A minibinder for a Roadblock/LAMTOR2 domain protein

The binder covers an exposed strand of the target, the loop leading into it and a neighboring helix, a surface that mixes charged and hydrophobic side chains. The target is a Roadblock/LAMTOR2 domain-containing protein from Haloferacaceae. All structures and binding outcomes here are computed, not measured.

Target sequence: MNSANWPGPDRGVVLQSLGDAVEGSLDLVAVYGATSFDLFHVGDELSDSFDDREDLVRRLTSLAEETRRDFVRHGLFSGLRPTHERVEYKSREVDGRKLLQVYCGGRGMLLFVSPDEPEEQLVRTAMGLLGV

Starting binder, 70 residues: STIRETIHLATQSKAIALEFAIAYAKSIIEDAPDIYKAIIYFDPDENQFVVEFYKEGESEPELIVDIKLR

Computed backbone of the complex, before any changes:
Amino acid sequence: MNSANWPGPDRGVVLQSLGDAVEGSLDLVAVYGATSFDLFHVGDELSDSFDDREDLVRRLTSLAEETRRDFVRHGLFSGLRPTHERVEYKSREVDGRKLLQVYCGGRGMLLFVSPDEPEEQLVRTAMGLLGV
Amino acid sequence: STIRETIHLATQSKAIALEFAIAYAKSIIEDAPDIYKAIIYFDPDENQFVVEFYKEGESEPELIVDIKLR
Repeated sequence: MNSANWPGPDRGVVLQSLGDAVEGSLDLVAVYGATSFDLFHVGDELSDSFDDREDLVRRLTSLAEETRRDFVRHGLFSGLRPTHERVEYKSREVDGRKLLQVYCGGRGMLLFVSPDEPEEQLVRTAMGLLGV
Repeated sequence: STIRETIHLATQSKAIALEFAIAYAKSIIEDAPDIYKAIIYFDPDENQFVVEFYKEGESEPELIVDIKLR
């Protein structure tokens, strides 16, 4: 079981499984690690909220950087503990959407969903797709 | 006006969750120089610590972070 360099699941499988599990909309799906950020899906409404492609790319790059910094922050804390304590996921509301950051070993998943989206089953689905 | 986040922490130990809350608060203050204090308390009804971050001179927190034990 080699979780450290897990290539991640197929994009089509990820989007199908999350699409089946989500009750509202999937506005963004990304898979990330310590050195990678792979954008799988950007919904039309989210994409249309930017002035142009360059602005969209800049904003997504900033999100990737923030996500990796947060991942490292939590990883350092967990690495200093003698047990299996870890951050499982973080949730917050951003621009009328719910942002879920799911942490799973050396990788994670970032989702934008409806603000009323039930969290537990969707997070469990995301963790299963990441090979946990 | 107030941003609210929830961090789901895999522990049932209040002592460990409090250590995480203190470390997290210090990290946020280091990154946000206009935040001058953080208040940490435990909410037994929600089984979580709550960290409230304040700017100087403001009566409402700028950021609230719930640290929920799972």

The binder's first strand pairs with the target's strand around Glu88 to Ser91, and its first helix lies across target Arg73, Phe77 and Arg81. Each trial makes one or more replacements in the template, the best binder so far, and is compared with it.

1. What happens when binder histidine 8 is changed to glutamate? Predicted binding is much weaker. His8, in the first strand, pairs its backbone with target Glu88 and Tyr89, and also rests against Tyr89 and hydrogen-bonds to it. The variant cannot be placed reliably, so its contacts are unknown, but a negative charge may sit poorly near target Glu119.

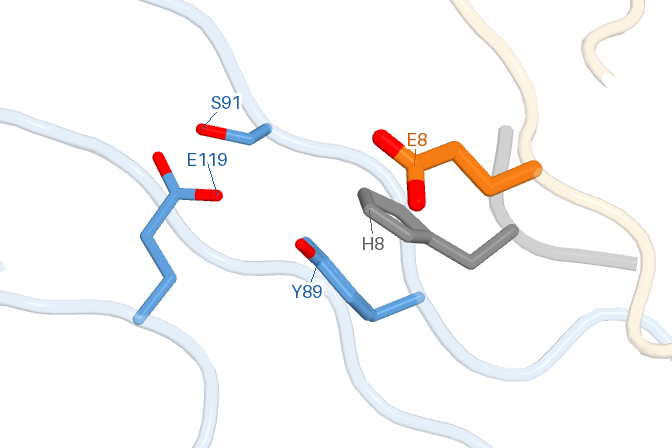
Histidine 8 to glutamate near target Tyr89, Ser91 and Glu119, with the old side chain gray, the new one orange and target residues blue. Here and below, any dashes link polar atoms that lie close in one sampled model; a bond that most other predictions lack is treated as absent in the text.

2. How does the binder fare with histidine 8 to tyrosine, isoleucine 16 to leucine and arginine 70 to asparagine? It is predicted to bind more weakly, and its position is uncertain. In the template, Ile16 of the first helix touches target Arg81 and Glu85, while the terminal Arg70 forms salt bridges with target Glu88 and Glu120. Neutral asparagine cannot form those bridges, though any of the three replacements could be responsible.

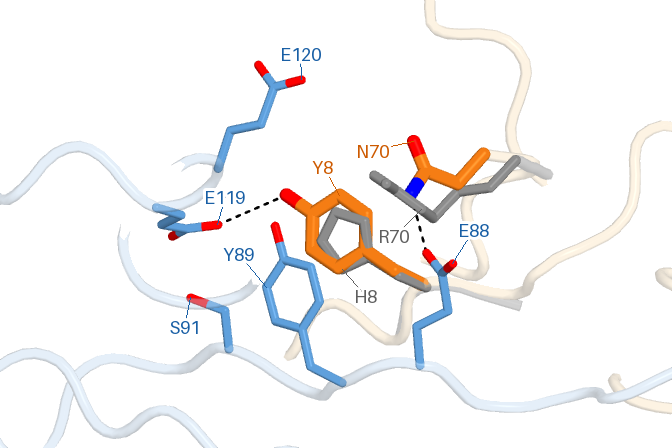
Histidine 8 to tyrosine and arginine 70 to asparagine, with target Glu88, Tyr89 and Glu120.

3. What follows from glutamate 5 to tyrosine, isoleucine 7 to arginine and arginine 70 to glutamate? Much weaker binding is predicted, with no dependable placement. Binder Glu5, in the first strand, normally bridges to target Arg92, and Ile7 lies against target Val87 and Lys90. The replacements remove that acid, put a positive charge near Lys90 and turn a partner of target Glu88 negative. Each is a plausible liability.

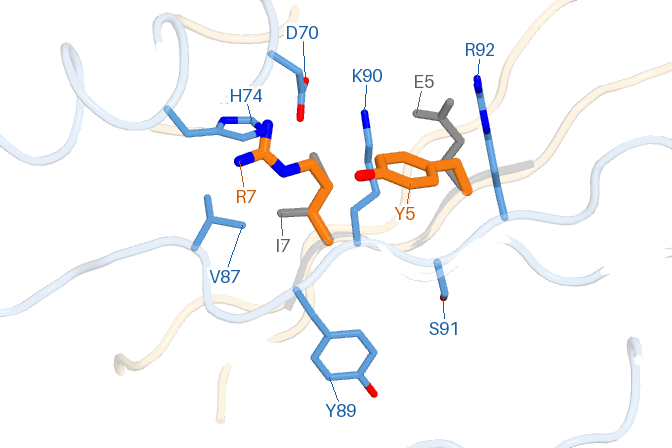
Glutamate 5 to tyrosine and isoleucine 7 to arginine, laid onto the template's pose beside target Val87, Lys90 and Arg92.

4. What is the effect of leucine 9 to alanine, glutamate 19 to alanine and phenylalanine 20 to leucine? Predicted binding weakens. In the template, the strand's Leu9 and the helix's Phe20 both cover target Val87, Phe20 also meets target Phe77, and Glu19 pairs with target Arg81. The variant has no settled position, and losing hydrophobic bulk and a charge together may be why.

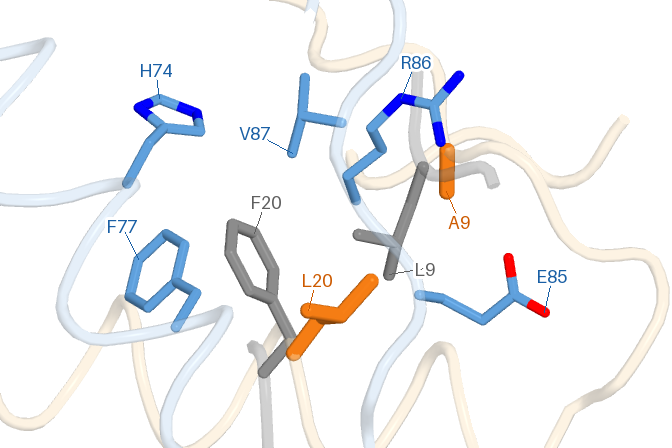
Leucine 9 to alanine and phenylalanine 20 to leucine, with target Phe77 and Val87.

5. How does leucine 9 to methionine compare? Predicted binding is stronger, and this variant becomes the template. Leu9 sits against target Val87, whereas Met9 only brushes Phe77 and the stretch from Glu85 to Glu88. In the following loop, binder Ala10 shifts its side-chain contact from target Arg86 to His84, and Thr11 gains a backbone hydrogen bond with His84. Flexible methionine may help by letting this loop settle against the target.

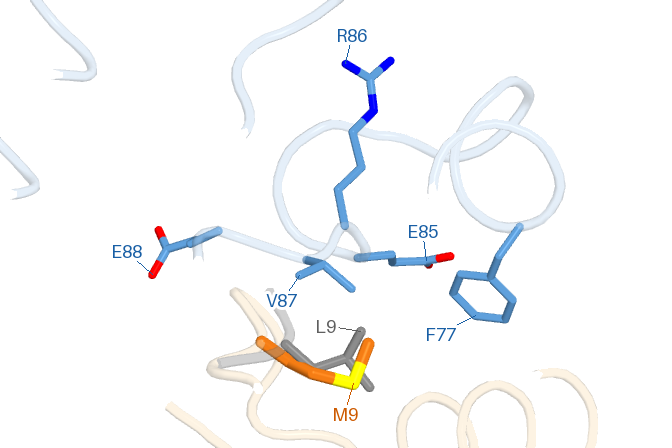
Leucine 9 to methionine among target Phe77, Glu85, Arg86, Val87 and Glu88.

6. What does glutamate 5 to lysine do? Predicted binding becomes much weaker. In this template, binder Glu5 forms salt bridges with both target Lys90 and Arg92. The variant cannot be positioned with confidence, and repulsion between three positive side chains is the likely reason.

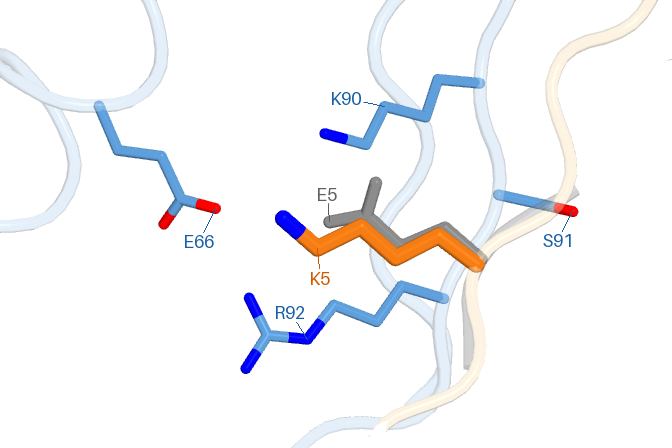
Glutamate 5 to lysine beside target Lys90 and Arg92.

7. What comes of methionine 9 to glutamine, phenylalanine 20 to tyrosine and arginine 70 to lysine? The prediction is for much weaker binding. Binder Lys70 keeps the bridge to target Glu88, and Tyr20 still covers target Phe77 and Val87 while hydrogen-bonding to His74. However, Gln9 no longer reaches Phe77 or Glu85, and the binder's loop loses its hold on target His84. Extra polar groups may suit this hydrophobic patch poorly, but no single replacement can be blamed.

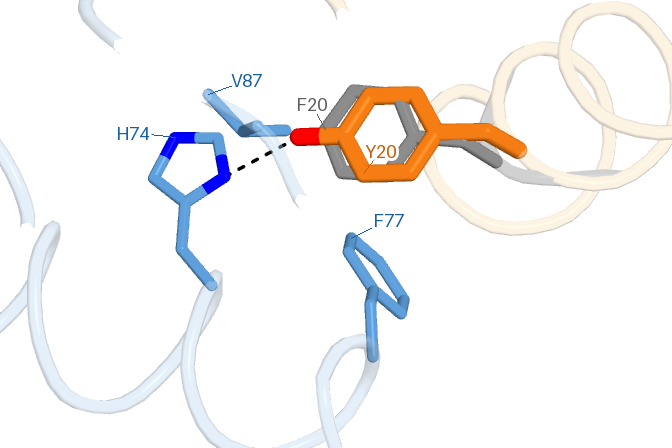
Phenylalanine 20 to tyrosine, with target His74, Phe77 and Val87.

8. Where does isoleucine 7 to valine leave the binder? Predicted binding is about the same, so the template stays. Val7 lies against target Val87 and Lys90 just as Ile7 does. Both side chains are branched, hydrophobic and suited to strands, and the extra carbon seems dispensable.

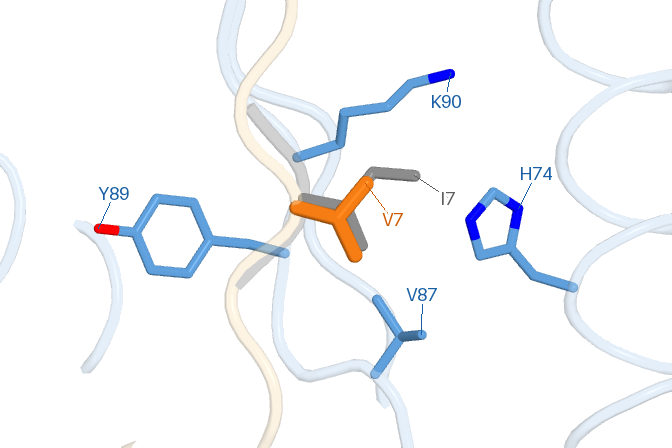
Isoleucine 7 to valine, with target Val87 and Lys90.

9. What results from isoleucine 16 to lysine? Weaker binding is predicted. Lys16 touches target Glu85, as Ile16 does, but forms no salt bridge with it. Elsewhere, binder Tyr24 loses contact with target Arg73, while new contacts appear, including binder Ala23 with target Phe77. These mixed changes do not clearly explain the result, although the added charge may be unwelcome near target Arg81.

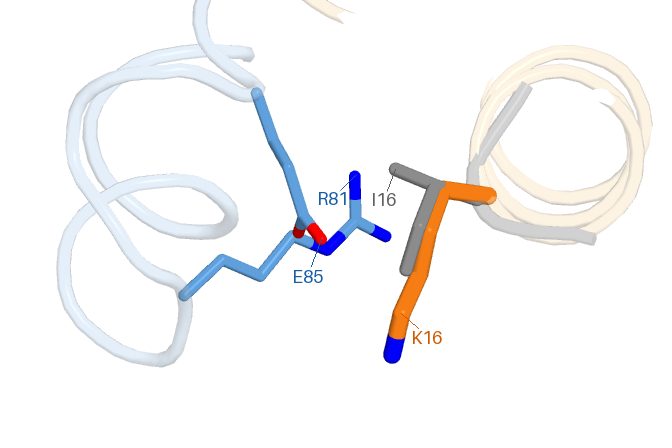
Isoleucine 16 to lysine, with target Arg81 and Glu85.

10. How do glutamate 5 to tyrosine, threonine 6 to glutamate and glutamate 19 to aspartate work together? They weaken predicted binding. Binder Tyr5 still lies along target Lys90 and Arg92, but has a hydrogen bond to Arg92 in place of the salt bridges. Glu6 keeps the backbone bond with target Ser91 while bringing its charge close to target Glu119, and Asp19 preserves the bridge to target Arg81. The lost attraction and the new repulsion could both contribute.

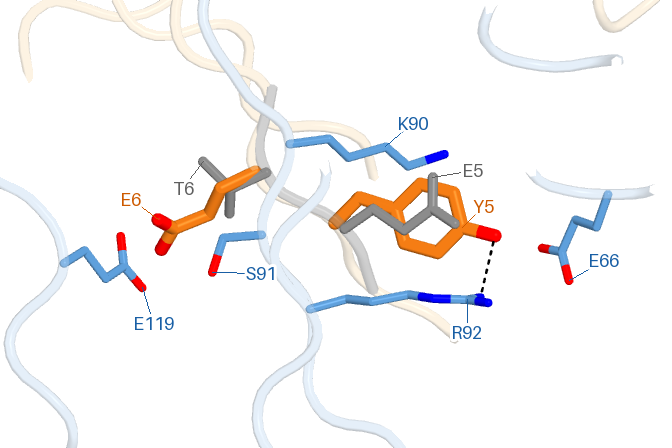
Glutamate 5 to tyrosine and threonine 6 to glutamate, with target Lys90, Ser91, Arg92 and Glu119.

11. What happens with threonine 11 to glutamate, phenylalanine 20 to tryptophan and tyrosine 24 to phenylalanine? Predicted binding is far weaker. On the binder's helix, Trp20 keeps the contacts with target His74, Phe77 and Val87, and Phe24 adds Phe77 to its contact with Arg73. Yet the loop lets go of target His84, and binder Glu19 loses its bridge to target Arg81. Larger or more hydrophobic side chains apparently do not make up for these losses, whichever replacement causes them.

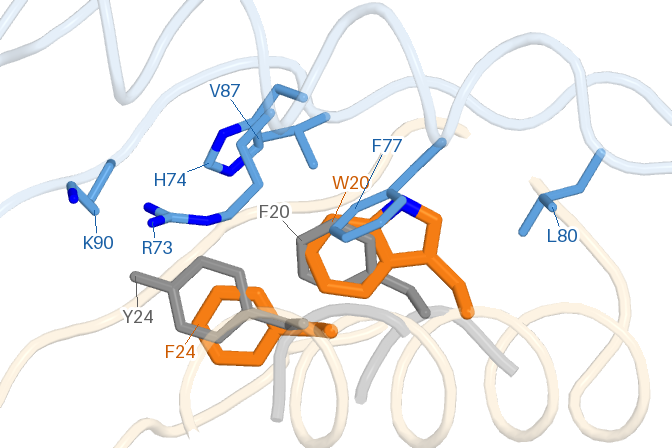
Phenylalanine 20 to tryptophan and tyrosine 24 to phenylalanine, with target Arg73, His74, Phe77 and Val87.

12. What is the effect of aspartate 31 to glutamate? Predicted binding is essentially unchanged, and the template is kept. From the far end of the binder's first helix, either acid forms a salt bridge with target Arg73. The long, flexible arginine can presumably accommodate both lengths.

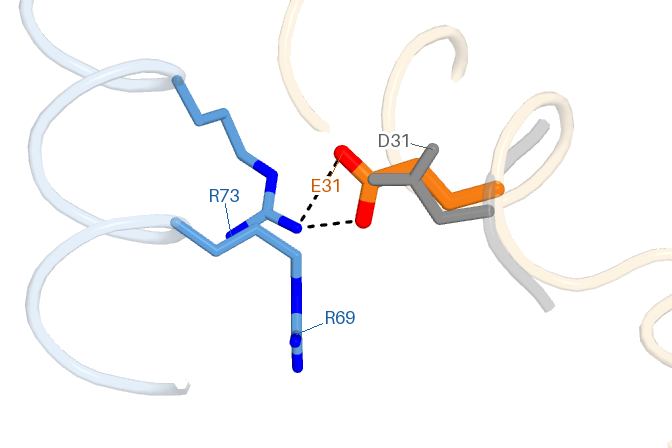
Aspartate 31 to glutamate, with target Arg69 and Arg73.

13. How does the binder respond to glutamate 5 to tyrosine, methionine 9 to serine and aspartate 31 to isoleucine? Its predicted binding is much weaker, and no reliable arrangement emerges. The replacements remove the acids that pair with target Lys90, Arg92 and Arg73, and leave a small polar group near target Val87. Their separate costs cannot be told apart.

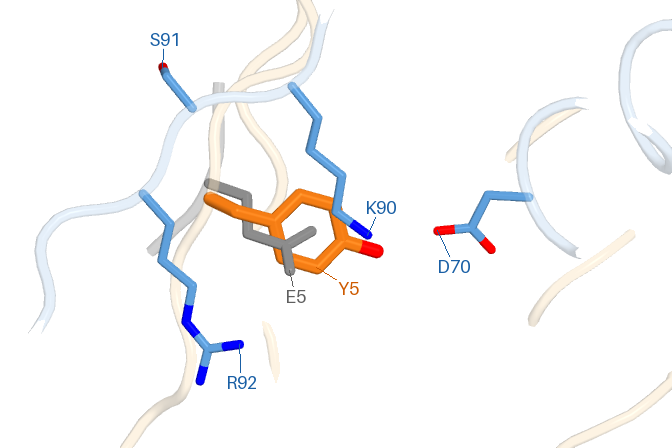
Glutamate 5 to tyrosine, with target Lys90, Ser91 and Arg92.

14. What does phenylalanine 20 to isoleucine do? Predicted binding stays about level, and the template stands. Ile20 gives up the ring's contacts with target His74, Phe77 and Val87 and touches Arg81 instead. Meanwhile binder Met9 settles against Val87, Ala23 meets Phe77, and His8 gains a hydrogen bond to target Ser91. Neighbors seem able to compensate for the missing ring.

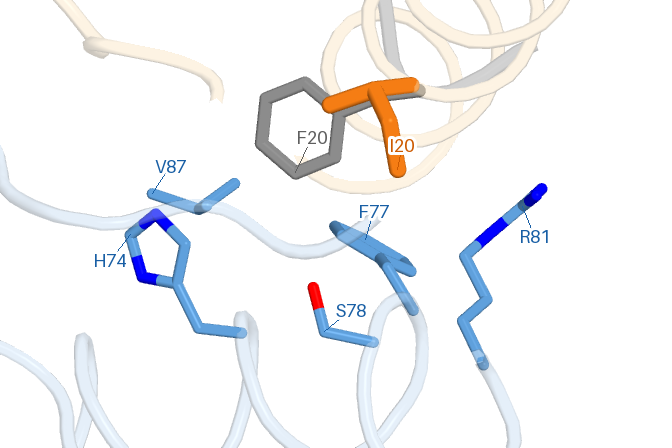
Phenylalanine 20 to isoleucine, with target His74, Phe77, Arg81 and Val87.

15. What follows from histidine 8 to methionine, alanine 10 to threonine and arginine 70 to histidine? The variant is predicted to bind more weakly. Binder Thr10 adds hydrogen bonding to the target backbone from Thr83 to Arg86. Met8 keeps the strand pairing but loses the additional hydrogen bond to target Tyr89, and His70 only grazes target Glu88, with no salt bridge. The losses may outweigh the gain, though none is tested alone.

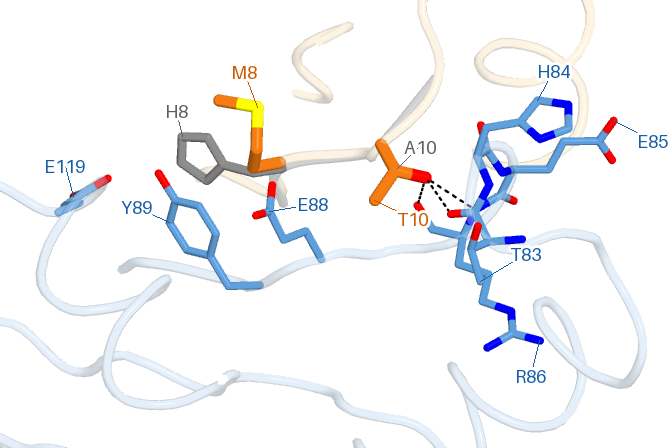
Alanine 10 to threonine and histidine 8 to methionine, with target Thr83 to Arg86, Glu88 and Tyr89.

16. What comes of isoleucine 7 to valine, phenylalanine 20 to alanine and alanine 23 to methionine? Predicted binding is much stronger, and all three replacements enter the template. Binder Ala20 retains contact only with target Phe77. One helical turn along, Met23 lies against target Arg73 and Phe77, where Ala23 merely skims Phe77. Binder Met9 also closes on Phe77, and His8 gains contacts with target Lys90 and Ser91, although Glu5 loses its bridge to Arg92. Val7 keeps the old contacts and makes little difference alone, so the gain probably comes from shifting bulk from position 20 to 23, with the share of each unknown.

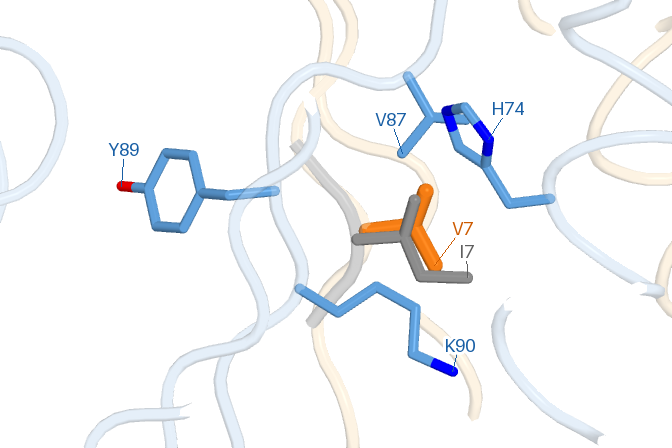
Isoleucine 7 to valine, with target His74, Val87, Tyr89 and Lys90.

17. How does aspartate 31 to tryptophan compare? Predicted binding is weaker. Binder Trp31 rests against target Arg69 and Arg73 but cannot form the salt bridge that Asp31 makes with Arg73. Since glutamate serves about as well as aspartate, charge appears to matter more here than contact area.

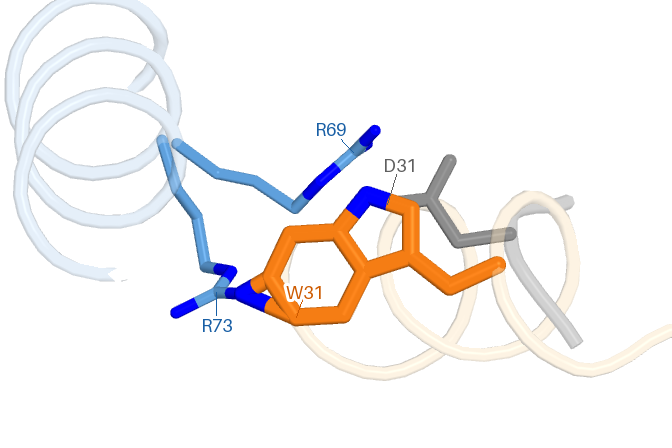
Aspartate 31 to tryptophan, with target Arg69 and Arg73.

The best design comes from trial 16. It carries Val7, Met9, Ala20 and Met23, has a confidently modelled interface, and is predicted to bind much more strongly than the starting binder.

Final sequence: STIRETVHMATQSKAIALEAAIMYAKSIIEDAPDIYKAIIYFDPDENQFVVEFYKEGESEPELIVDIKLR

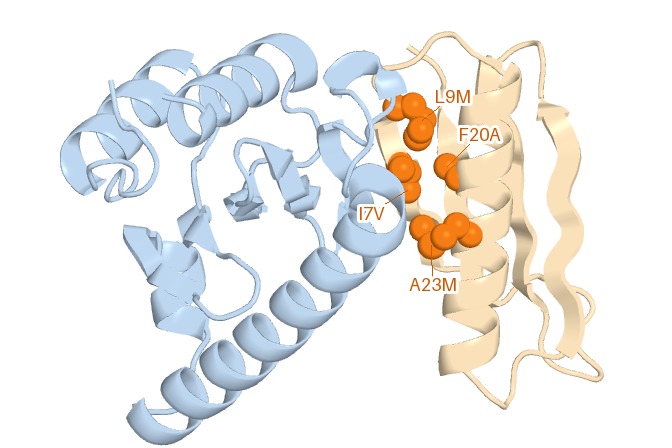
The final complex, with the target pale blue, the binder pale orange and the side chains that differ from the start as orange spheres.

The predictions favor a binder whose strand and loop make backbone hydrogen bonds at positions 6, 8, 10 and 11, running from target Ser91 to His84. Along this stretch they favor an acid at 5 facing target Lys90, isoleucine or valine at 7, histidine at 8 against target Tyr89, and methionine at 9 near target Phe77 and Val87.

On the binder's helix, the best arrangement around target Phe77 combines a small residue at 20 with methionine at 23. Isoleucine does better than lysine at 16, and either acid suits 31, opposite target Arg73. The final design also keeps Glu19 paired with target Arg81, Tyr24 and Ser27 against target Arg73, and Arg70 paired with target Glu88, though these positions are not tested singly.

The clearest things to avoid are lysine at binder position 5 or 16, glutamate at 8 and tryptophan in place of the acid at 31. Small or polar residues at 9, larger rings at 20 and glutamate at 6 or 11 appear only in combinations predicted to bind more weakly, so the case against them is less certain.